# Case Study: A Minibinder for an FMN Reductase-Like Protein

The target is an NADPH-dependent FMN reductase-like domain-containing protein from Bacteria.

Target sequence: MKTVVIKEVQGRKVEAAYTLDFTERKVKGCIGCWTCWWTTPGRCAFKDLEDFYHEYITADKAIYFSKVSKGFVSSNLKTLFDRMLPLYLPYISYDTGESMHVKRYERYPDIEFYYESEFEDEDSRKIFVDYINRVFYQFHNKNVTVKPIEEFVSEGGC

Starting minibinder sequence: NRADFEEIKRILERIQELDQQGAPAAEVRPLAYELERVMFRFFRDGSGSAADRRTALDIHEQAARIWYRLGVLLVDQ

This is the structural model for those sequences.
């Protein structure tokens, strides 16, 4: 099993083939240039995520350790979601009755998404969880688990 | 447009031929890029019927299944 980790928090050691660690690095925002659709299909003009794209699309599972900013995703995570376009075709599908990205690859990793539980109330948490589930549904990740970060259990323990 | 739609079909046929001949991934990779570019032009121009667009997506899926099995990942370069 190949696992990649995307983290916005300190700690949370997980054995992974690759870790995208937002406590250590920044990622450039998408500029809408269409390079990944036309000039070099499947590859972004920016090189800061080239390792991530390879490791992600070849992974069986992606684990997110996410901050919650005023009931919503952080700017880092929003930027990452915008930067996922090279992994998809430039078309939109309504076959499901909803707006969907069209797959470039046969499969995408399963998702385990752990969030810091900093919500004003339960309704705000439900809206956030629904949003995260919808994002990964639209990105064609097949199995998606969204849980408070306190529920994460490290396999290697201790 | 119609020319792009026919080109999409021809590229799949060429990829299938290379696959059957046991060609290396390096020979298939340029065709994968070409298919992606022609697909983008075809959809951007908006001239195809709904049936043609569905067929083009099916063709892409068939071609991509071949090149990914051969180890071609478009994120790599």
């Amino acid at each position: 099993m190949k696992t990649v980790v995307i983290k916005e928090v300190q700690g949370r050691k997980v054995e992974a083939a690759y870790t995208l660690d937002f406590t250590e690095r920044k990622v450039k925002g998408c500029i809408g240039c269409w390079t990944c659709w036309w000039t070099t299909p499947g590859r972004c003009a920016f090189k800061d995520l080239e390792d991530f794209y390879h490791e992600y699309i070849t992974a069986d599972k992606a684990i997110y350790f996410s901050k919650v900013s005023k009931g919503f995703v952080s700017s880092n995570l929003k930027t990452l979601f915008d930067r996922m376009l090279p992994l998809y075709l430039p078309y939109i599908s309504y076959d499901t009755g909803e707006s969907m990205h069209v797959k470039r690859y046969e499969r995408y990793p399963d998702i385990e998404f752990y969030y810091e539980s900093e919500f004003e109330d339960e309704d705000s948490r439900k809206i956030f969880v629904d949003y995260i589930n919808r994002v990964f549904y639209q990105f064609h990740n097949k199995n998606v688990t969204v849980k408070p970060i306190e529920e994460f259990v490290s396999e290697g323990g201790c | 447009n119609r020319a792009d739609f026919e080109e999409i079909k021809r590229i799949l046929e060429r990829i299938q031929e290379l696959d059957q001949q046991g060609a290396p991934a390096a020979e298939v990779r340029p065709l994968a890029y070409e298919l992606e570019r022609v697909m983008f032009r075809f959809f951007r121009d908006g001239s195809g019927s709904a049936a043609d667009r569905r067929t083009a997506l099916d063709i892409h899926e068939q071609a991509a299944r071949i090149w990914y099995r051969l180890g071609v990942l478009l994120v790599d370069q």

All structures and binding outcomes described here were computed by models; none was measured in a laboratory.

## I15L + Y68R + L73Y

This variant changed I15 in helix 1, Y68 in helix 3 and L73 in the C-terminal loop. The starting design had no reliable modelled placement on the target, so the contacts of the old residues cannot be stated.

Change: I15L + Y68R + L73Y. Predicted effect on the binder's hold on the target: tighter, by a clear margin. All three mutations entered the template.

R68 formed a salt bridge with the target's E106 and lay along E106 and R107, though its charge was uncomfortably close to that of R107. Y73 rested against the target's I57, T58 and Y105. L15 made no lasting contact. Opposite charges at E106 and a broad aromatic ring beside Y105 probably helped, but the three changes were not separated.

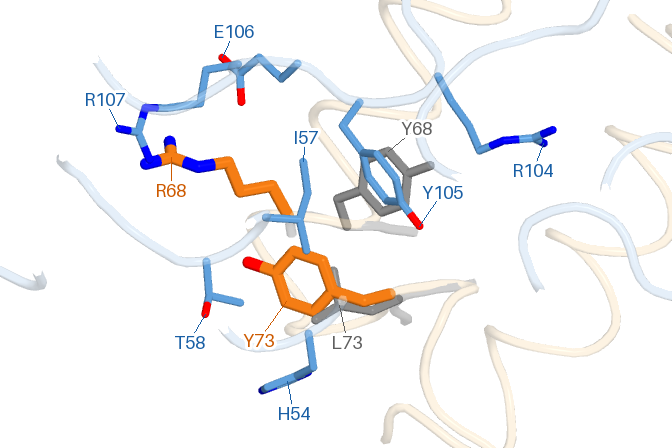
Close-up of Y68R and L73Y near the target's I57, T58, Y105, E106 and R107, with old side chains in gray, new ones in orange and target residues in blue. Here and below, any dashes link polar atoms that lie close in one sampled model; the text goes by what most predictions agree on, which may be fewer bonds.

## Y33R + W67Y

In the template, Y33 in helix 2 lay against the target's P41 and hydrogen-bonded to R43. W67 in helix 3 only grazed the target's R104.

With Y33R + W67Y, the binder was predicted to hold the target far more tightly, and both mutations joined the template.

The R33 side chain hydrogen-bonded to the backbone of P41 while still covering that proline, and Y67 settled against the target's Y105. Elsewhere, the binder's L57 gained contact with Y91 and its L74 with G42. Arginine's long, polar side chain may suit the exposed backbone at P41, although W67Y could account for part of the gain.

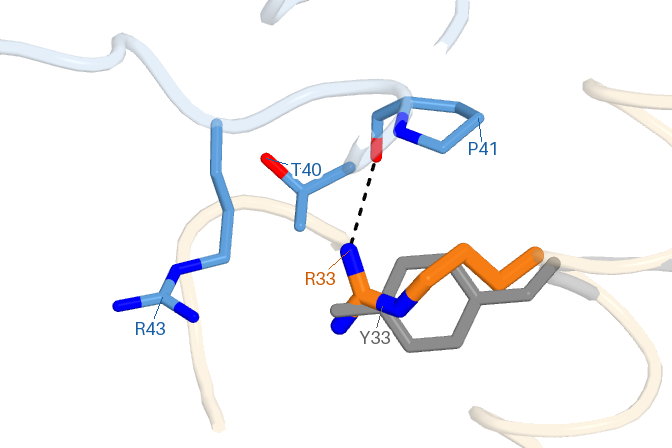
Close-up of Y33R beside the target's T40, P41 and R43.

## R37F + F43Y + R54I

R37 in helix 2 hydrogen-bonded through its side chain to the backbone of the target's W38 and T39, and lay over W38 and P41. F43, in the same helix, touched the target's Y91. R54 in helix 3 had no lasting contact.

Entry for the R37F + F43Y + R54I variant. Predicted verdict: a severely impaired binder. The template stayed as it was.

The variant had no reliable placement, so its new contacts cannot be read. Phenylalanine cannot replace the polar bonds of R37, which is a plausible cause, but the other two mutations may have contributed.

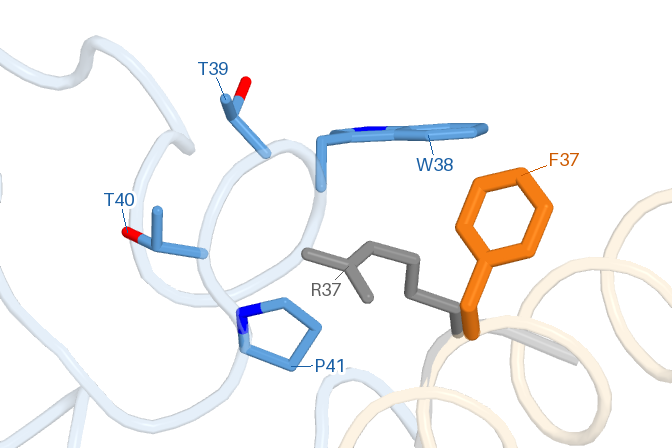
Close-up of R37F near the target's W38, T39, T40 and P41.

## L57I + A64G

Both positions are in helix 3. L57 lay against the target's Y91, and A64 fitted against Y105 and E106.

L57I + A64G was evaluated for its predicted effect on binding to the target, and the call was unfavorable by a plain margin. Neither mutation was kept.

I57 only brushed the target's V102, and G64 had slight contact with R104 and E106. R33 also lost its packing against P41. Glycine has no side chain to fill the space that alanine's methyl group occupied, which may explain part of the loss.

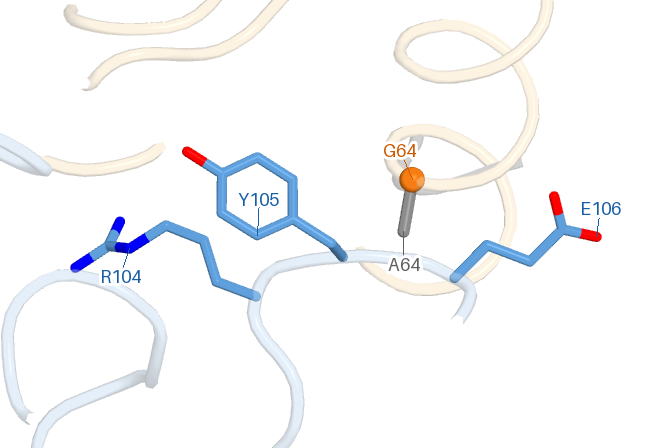
Close-up of A64G near the target's R104, Y105 and E106.

## F40Y + H60W + Y73W

F40 in helix 2 sat among the target's W34, W37, W38 and P90, and its backbone hydrogen-bonded to Y91. H60 in helix 3 lay against L89 and R104. Y73 in the loop covered I57, T58 and Y105.

Change: F40Y + H60W + Y73W. Predicted effect on the binder's hold on the target: much looser. The template was unchanged.

No dependable placement emerged, so the contacts cannot show which mutation mattered. Two of the three enlarged an aromatic side chain already at the interface, and crowding is one possible cause.

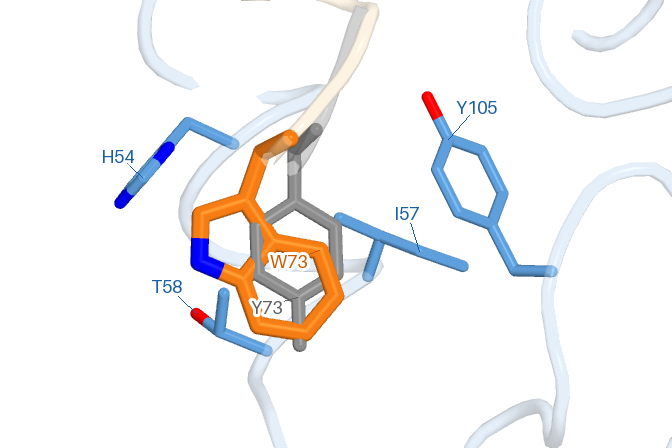
Close-up of Y73W near the target's H54, I57, T58 and Y105.

## E36Q + A64S + V75M

E36 in helix 2 formed a salt bridge with the target's R104 and touched P41. A64 in helix 3 met Y105 and E106, and V75 in the loop met Y53 and H54.

With E36Q + A64S + V75M, the binder was predicted to bind the target less tightly, a plain loss, and the template carried on without these mutations.

Q36 kept a hydrogen bond to R104 but, being neutral, lost the salt bridge. S64 and M75 touched the same target residues as before. Elsewhere, R33 lost its bond to the P41 backbone, M39 its backbone bond to Y91, and Y67 its contact with Y105. The missing charge pair is a likely contributor, not a proven one.

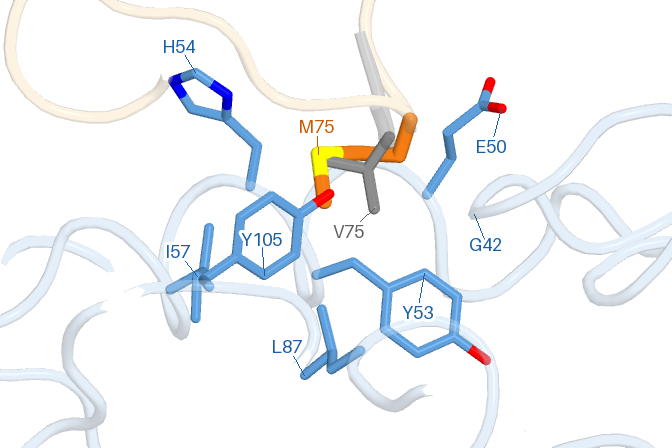
Close-up of V75M near the target's E50, Y53, H54 and I57.

## H60R + V75Q + D76N

H60 rested on the target's L89 and R104, and V75 on Y53 and H54. D76, near the end of the binder, hydrogen-bonded to H54.

Entry for the H60R + V75Q + D76N variant. Predicted verdict: a greatly impaired binder. All three mutations were dropped.

The model gave no trustworthy placement. V75Q put a polar group where a greasy one had met Y53, and H60R brought positive charge towards R104; either might have hurt, but the contacts cannot decide.

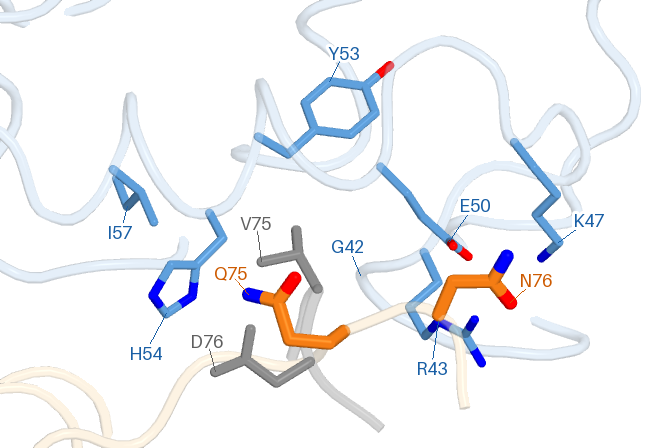
Close-up of V75Q and D76N laid onto the template's pose, near the target's R43, E50, Y53, H54 and I57.

## M39L + F43Y + L57I

M39 and F43 in helix 2 and L57 in helix 3 all lay against the target's Y91, and M39 also bonded to it through its backbone. F43Y and L57I had each appeared before, in different company.

M39L + F43Y + L57I was evaluated for its predicted effect on binding to the target, and the call was favorable by a clear margin. The three mutations became part of the template.

Y43 now lay against the target's L89, I92 and V102. L39 merely grazed L89, and I57 made no steady contact. F40 gained contact with L89 but lost its backbone bond to Y91, while E36 shifted its packing from P41 to R104. Tyrosine's ring can cover nonpolar residues such as I92 and V102, which may have outweighed the lost contacts with Y91.

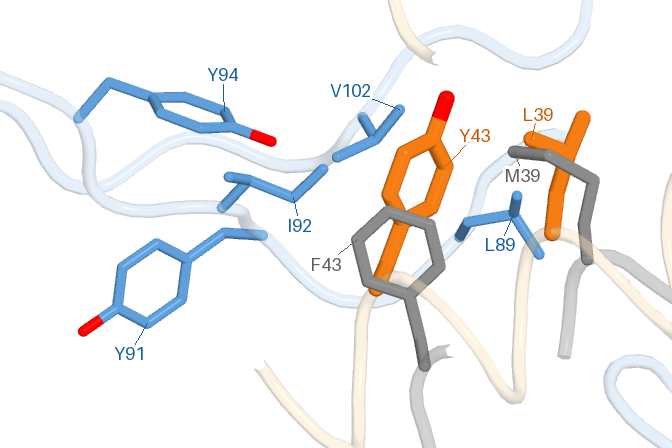
Close-up of M39L and F43Y near the target's L89, Y91, I92, Y94 and V102.

## R37F + F40Y

R37 still hydrogen-bonded to the backbone of the target's W38 and T39 and covered W38 and P41. F40 was now surrounded by W34, W37, W38, L89 and P90.

Change: R37F + F40Y. Predicted effect on the binder's hold on the target: far looser. Neither mutation was carried forward.

F37 kept only W38, and Y40 only W38 and P90. R33 also lost its contacts with P41, although H60 gained a hydrogen bond to the backbone of R104. The likely reason is the combined loss of R37's polar bonds and F40's nonpolar fit.

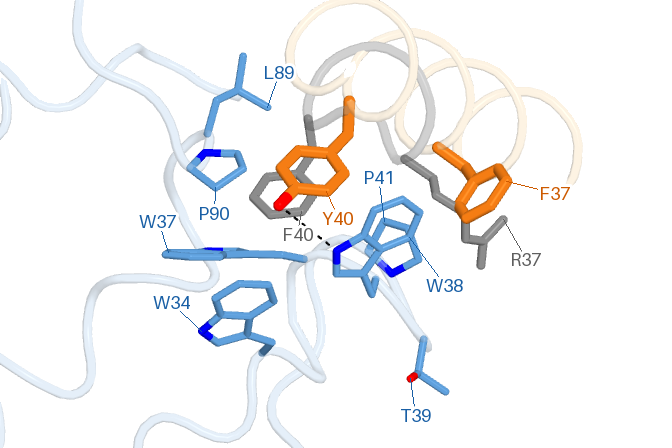
Close-up of R37F and F40Y near the target's W34, W37, W38, T39, P41, L89 and P90.

## R37A + H60R

R37 made the same contacts with W38, T39 and P41. H60 lay against the target's L89.

With R37A + H60R, the binder was predicted to hold the target much less tightly, and the template remained in place.

A37 only skimmed P41. R60 kept L89 and added a hydrogen bond to the backbone of K103, but R33 lost its contacts with P41. Alanine is too short and nonpolar to do the work of R37, and the new bond from R60 evidently did not compensate in the model.

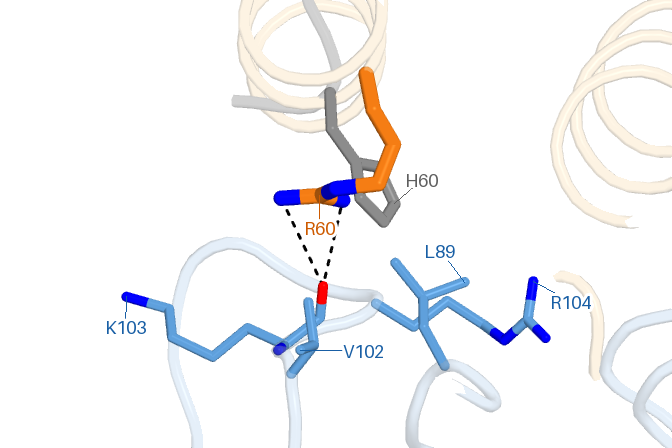
Close-up of H60R near the target's L89, V102, K103 and R104.

## R41F + R53F + H60D

R41 in helix 2 lay against the target's W38, R53 in helix 3 against Y94, and H60 against L89.

Entry for the R41F + R53F + H60D variant. Predicted verdict: a badly impaired binder. None of the mutations was retained.

The placement was too uncertain to interpret. Two arginines were lost at once and a histidine became acidic, so the cause cannot be assigned to any one position.

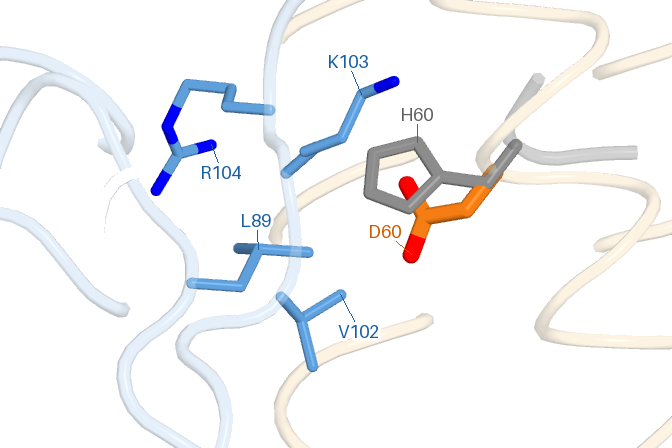
Close-up of H60D near the target's L89, V102, K103 and R104.

## F40Y + L74K + Q77K

F40 occupied its pocket of W34, W37, W38, L89 and P90. L74 touched the target's P41 and G42 and hydrogen-bonded to Y105 through its backbone. Q77, the last residue, lay against R43.

F40Y + L74K + Q77K was evaluated for its predicted effect on binding to the target, and the call was strongly unfavorable. The template was kept.

Again there was no reliable placement. Q77K would bring positive charge towards the target's R43, and F40Y would add a polar group to a largely nonpolar pocket; both are possible causes.

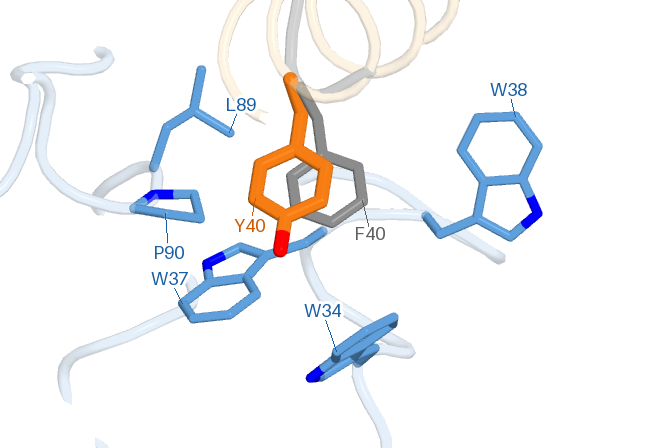
Close-up of F40Y laid onto the template's pose, near the target's W34, W37, W38, L89 and P90.

## R33E + E36D

R33 touched the target's T40, P41 and R43 and hydrogen-bonded to the backbone of P41, despite its like charge near R43. E36 held its salt bridge with R104.

Change: R33E + E36D. Predicted effect on the binder's hold on the target: far looser. Both mutations were discarded.

E33 formed a salt bridge with R43, and D36 preserved the one with R104. H60 even gained contacts with R104. Yet F40 and Y43 both lost contact with L89, and R41 with W38. The better charge match did not rescue the variant, and the local contacts do not fully explain why.

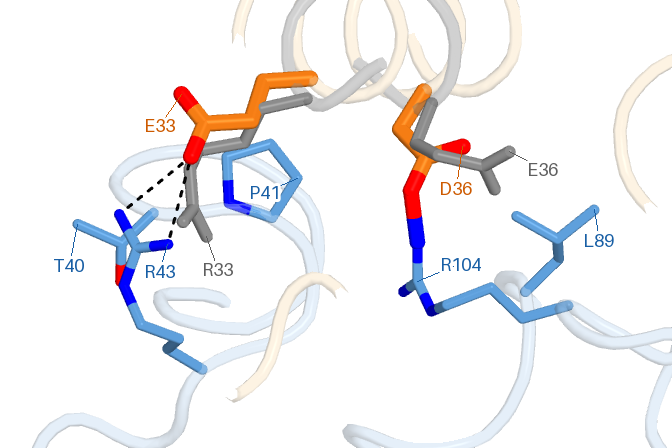
Close-up of R33E and E36D near the target's T40, P41, R43, L89 and R104.

## R33W + R41I + D76T

R33 kept its contacts with T40, P41 and R43, R41 lay against W38, and D76 hydrogen-bonded to the target's H54.

With R33W + R41I + D76T, the binder was predicted to bind the target far less tightly, so the template did not change.

No dependable placement was found. The variant lost two positive charges and one negative charge from the interface, but which loss mattered is unknown.

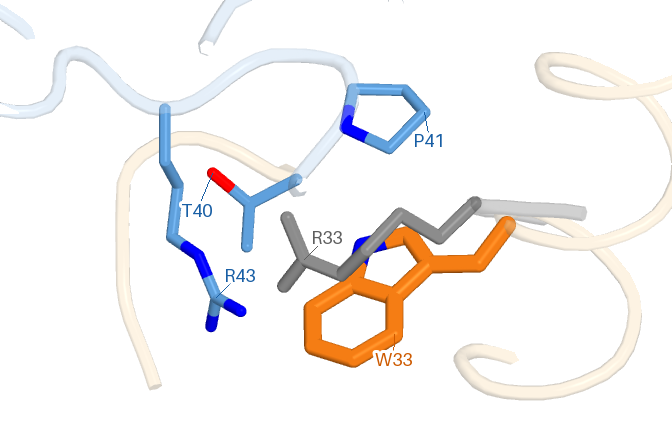
Close-up of R33W near the target's T40, P41 and R43.

## F40M + R41K

F40 still filled the pocket formed by W34, W37, W38, L89 and P90, with R41 beside it against W38.

Entry for the F40M + R41K variant. Predicted verdict: a heavily impaired binder. Neither mutation was adopted.

M40 reached W38, P41, L89 and P90 but no longer W34 or W37. K41 made no lasting contact, and R33 lost its hold on P41 and R43. Methionine is nonpolar but lacks an aromatic ring, which may make it a weaker partner for the tryptophans.

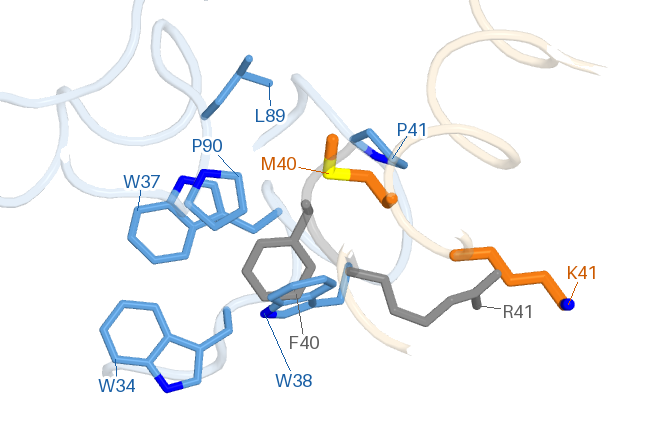
Close-up of F40M and R41K near the target's W34, W37, W38, P41, L89 and P90.

## R37L + L74T + Q77Y

R37 bonded to the backbone of W38 and T39, L74 touched P41 and G42 and bonded to Y105 through its backbone, and Q77 lay against R43.

R37L + L74T + Q77Y was evaluated for its predicted effect on binding to the target, and the call was very unfavorable. The template stood.

The placement could not be trusted. Leucine cannot form the polar bonds of R37, a plausible reason, though the two loop mutations may have added to the loss.

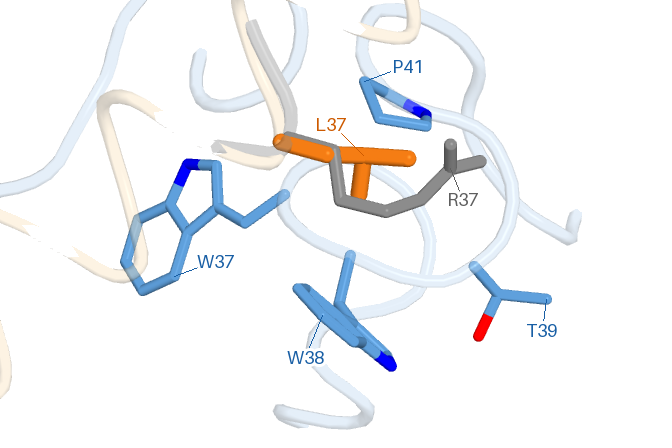
Close-up of R37L laid onto the template's pose, near the target's W37, W38, T39 and P41.

## The final design

The best design was the template formed by M39L + F43Y + L57I, which also carried I15L, Y68R, L73Y, Y33R and W67Y. It was predicted to bind far better than the starting design, with a confidently modelled interface.

Final sequence: NRADFEEIKRILERLQELDQQGAPAAEVRPLARELERVLFRFYRDGSGSAADRRTAIDIHEQAARIYRRLGVYLVDQ

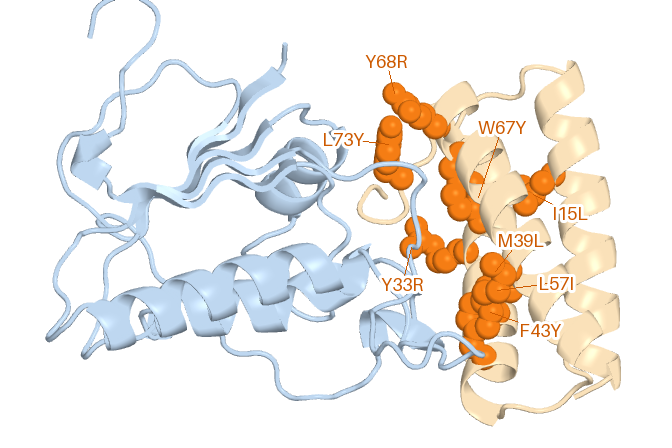
The whole final complex, with the target in pale blue, the binder in pale orange and the side chains that differ from the start shown as orange spheres.

## What this target wants from a binder

The predictions favor a helix 2 that combines a nonpolar aromatic center with charged and polar neighbors. At position 40, phenylalanine fits the target's W34, W37, W38, L89 and P90; every variant with tyrosine or methionine there fared much worse, though always alongside other mutations. At 37, arginine is favored for its bonds to the backbone of W38 and T39, and phenylalanine, alanine and leucine all appeared in much weaker variants. Arginine at 33 suits P41, while glutamate and tryptophan came with large losses. Glutamate at 36 pairs with R104. Arginine at 41 is also the safer choice, and tyrosine at 43 can cover L89, I92 and V102.

In helix 3, arginine at 68 complements E106, and a small alanine at 64 fits beside Y105 and E106. Histidine at 60 was never bettered by tryptophan, arginine or aspartate. In the loop, tyrosine at 73 covers I57, T58 and Y105, and valine at 75 sits against Y53 and H54.

The predictions advise against trading R37 for a nonpolar residue, putting a polar group in the F40 pocket, or relying on a new salt bridge to offset lost contacts elsewhere. Because the mutations were always tested in combination, these preferences belong to the variants as wholes, and single changes would be needed to confirm each one.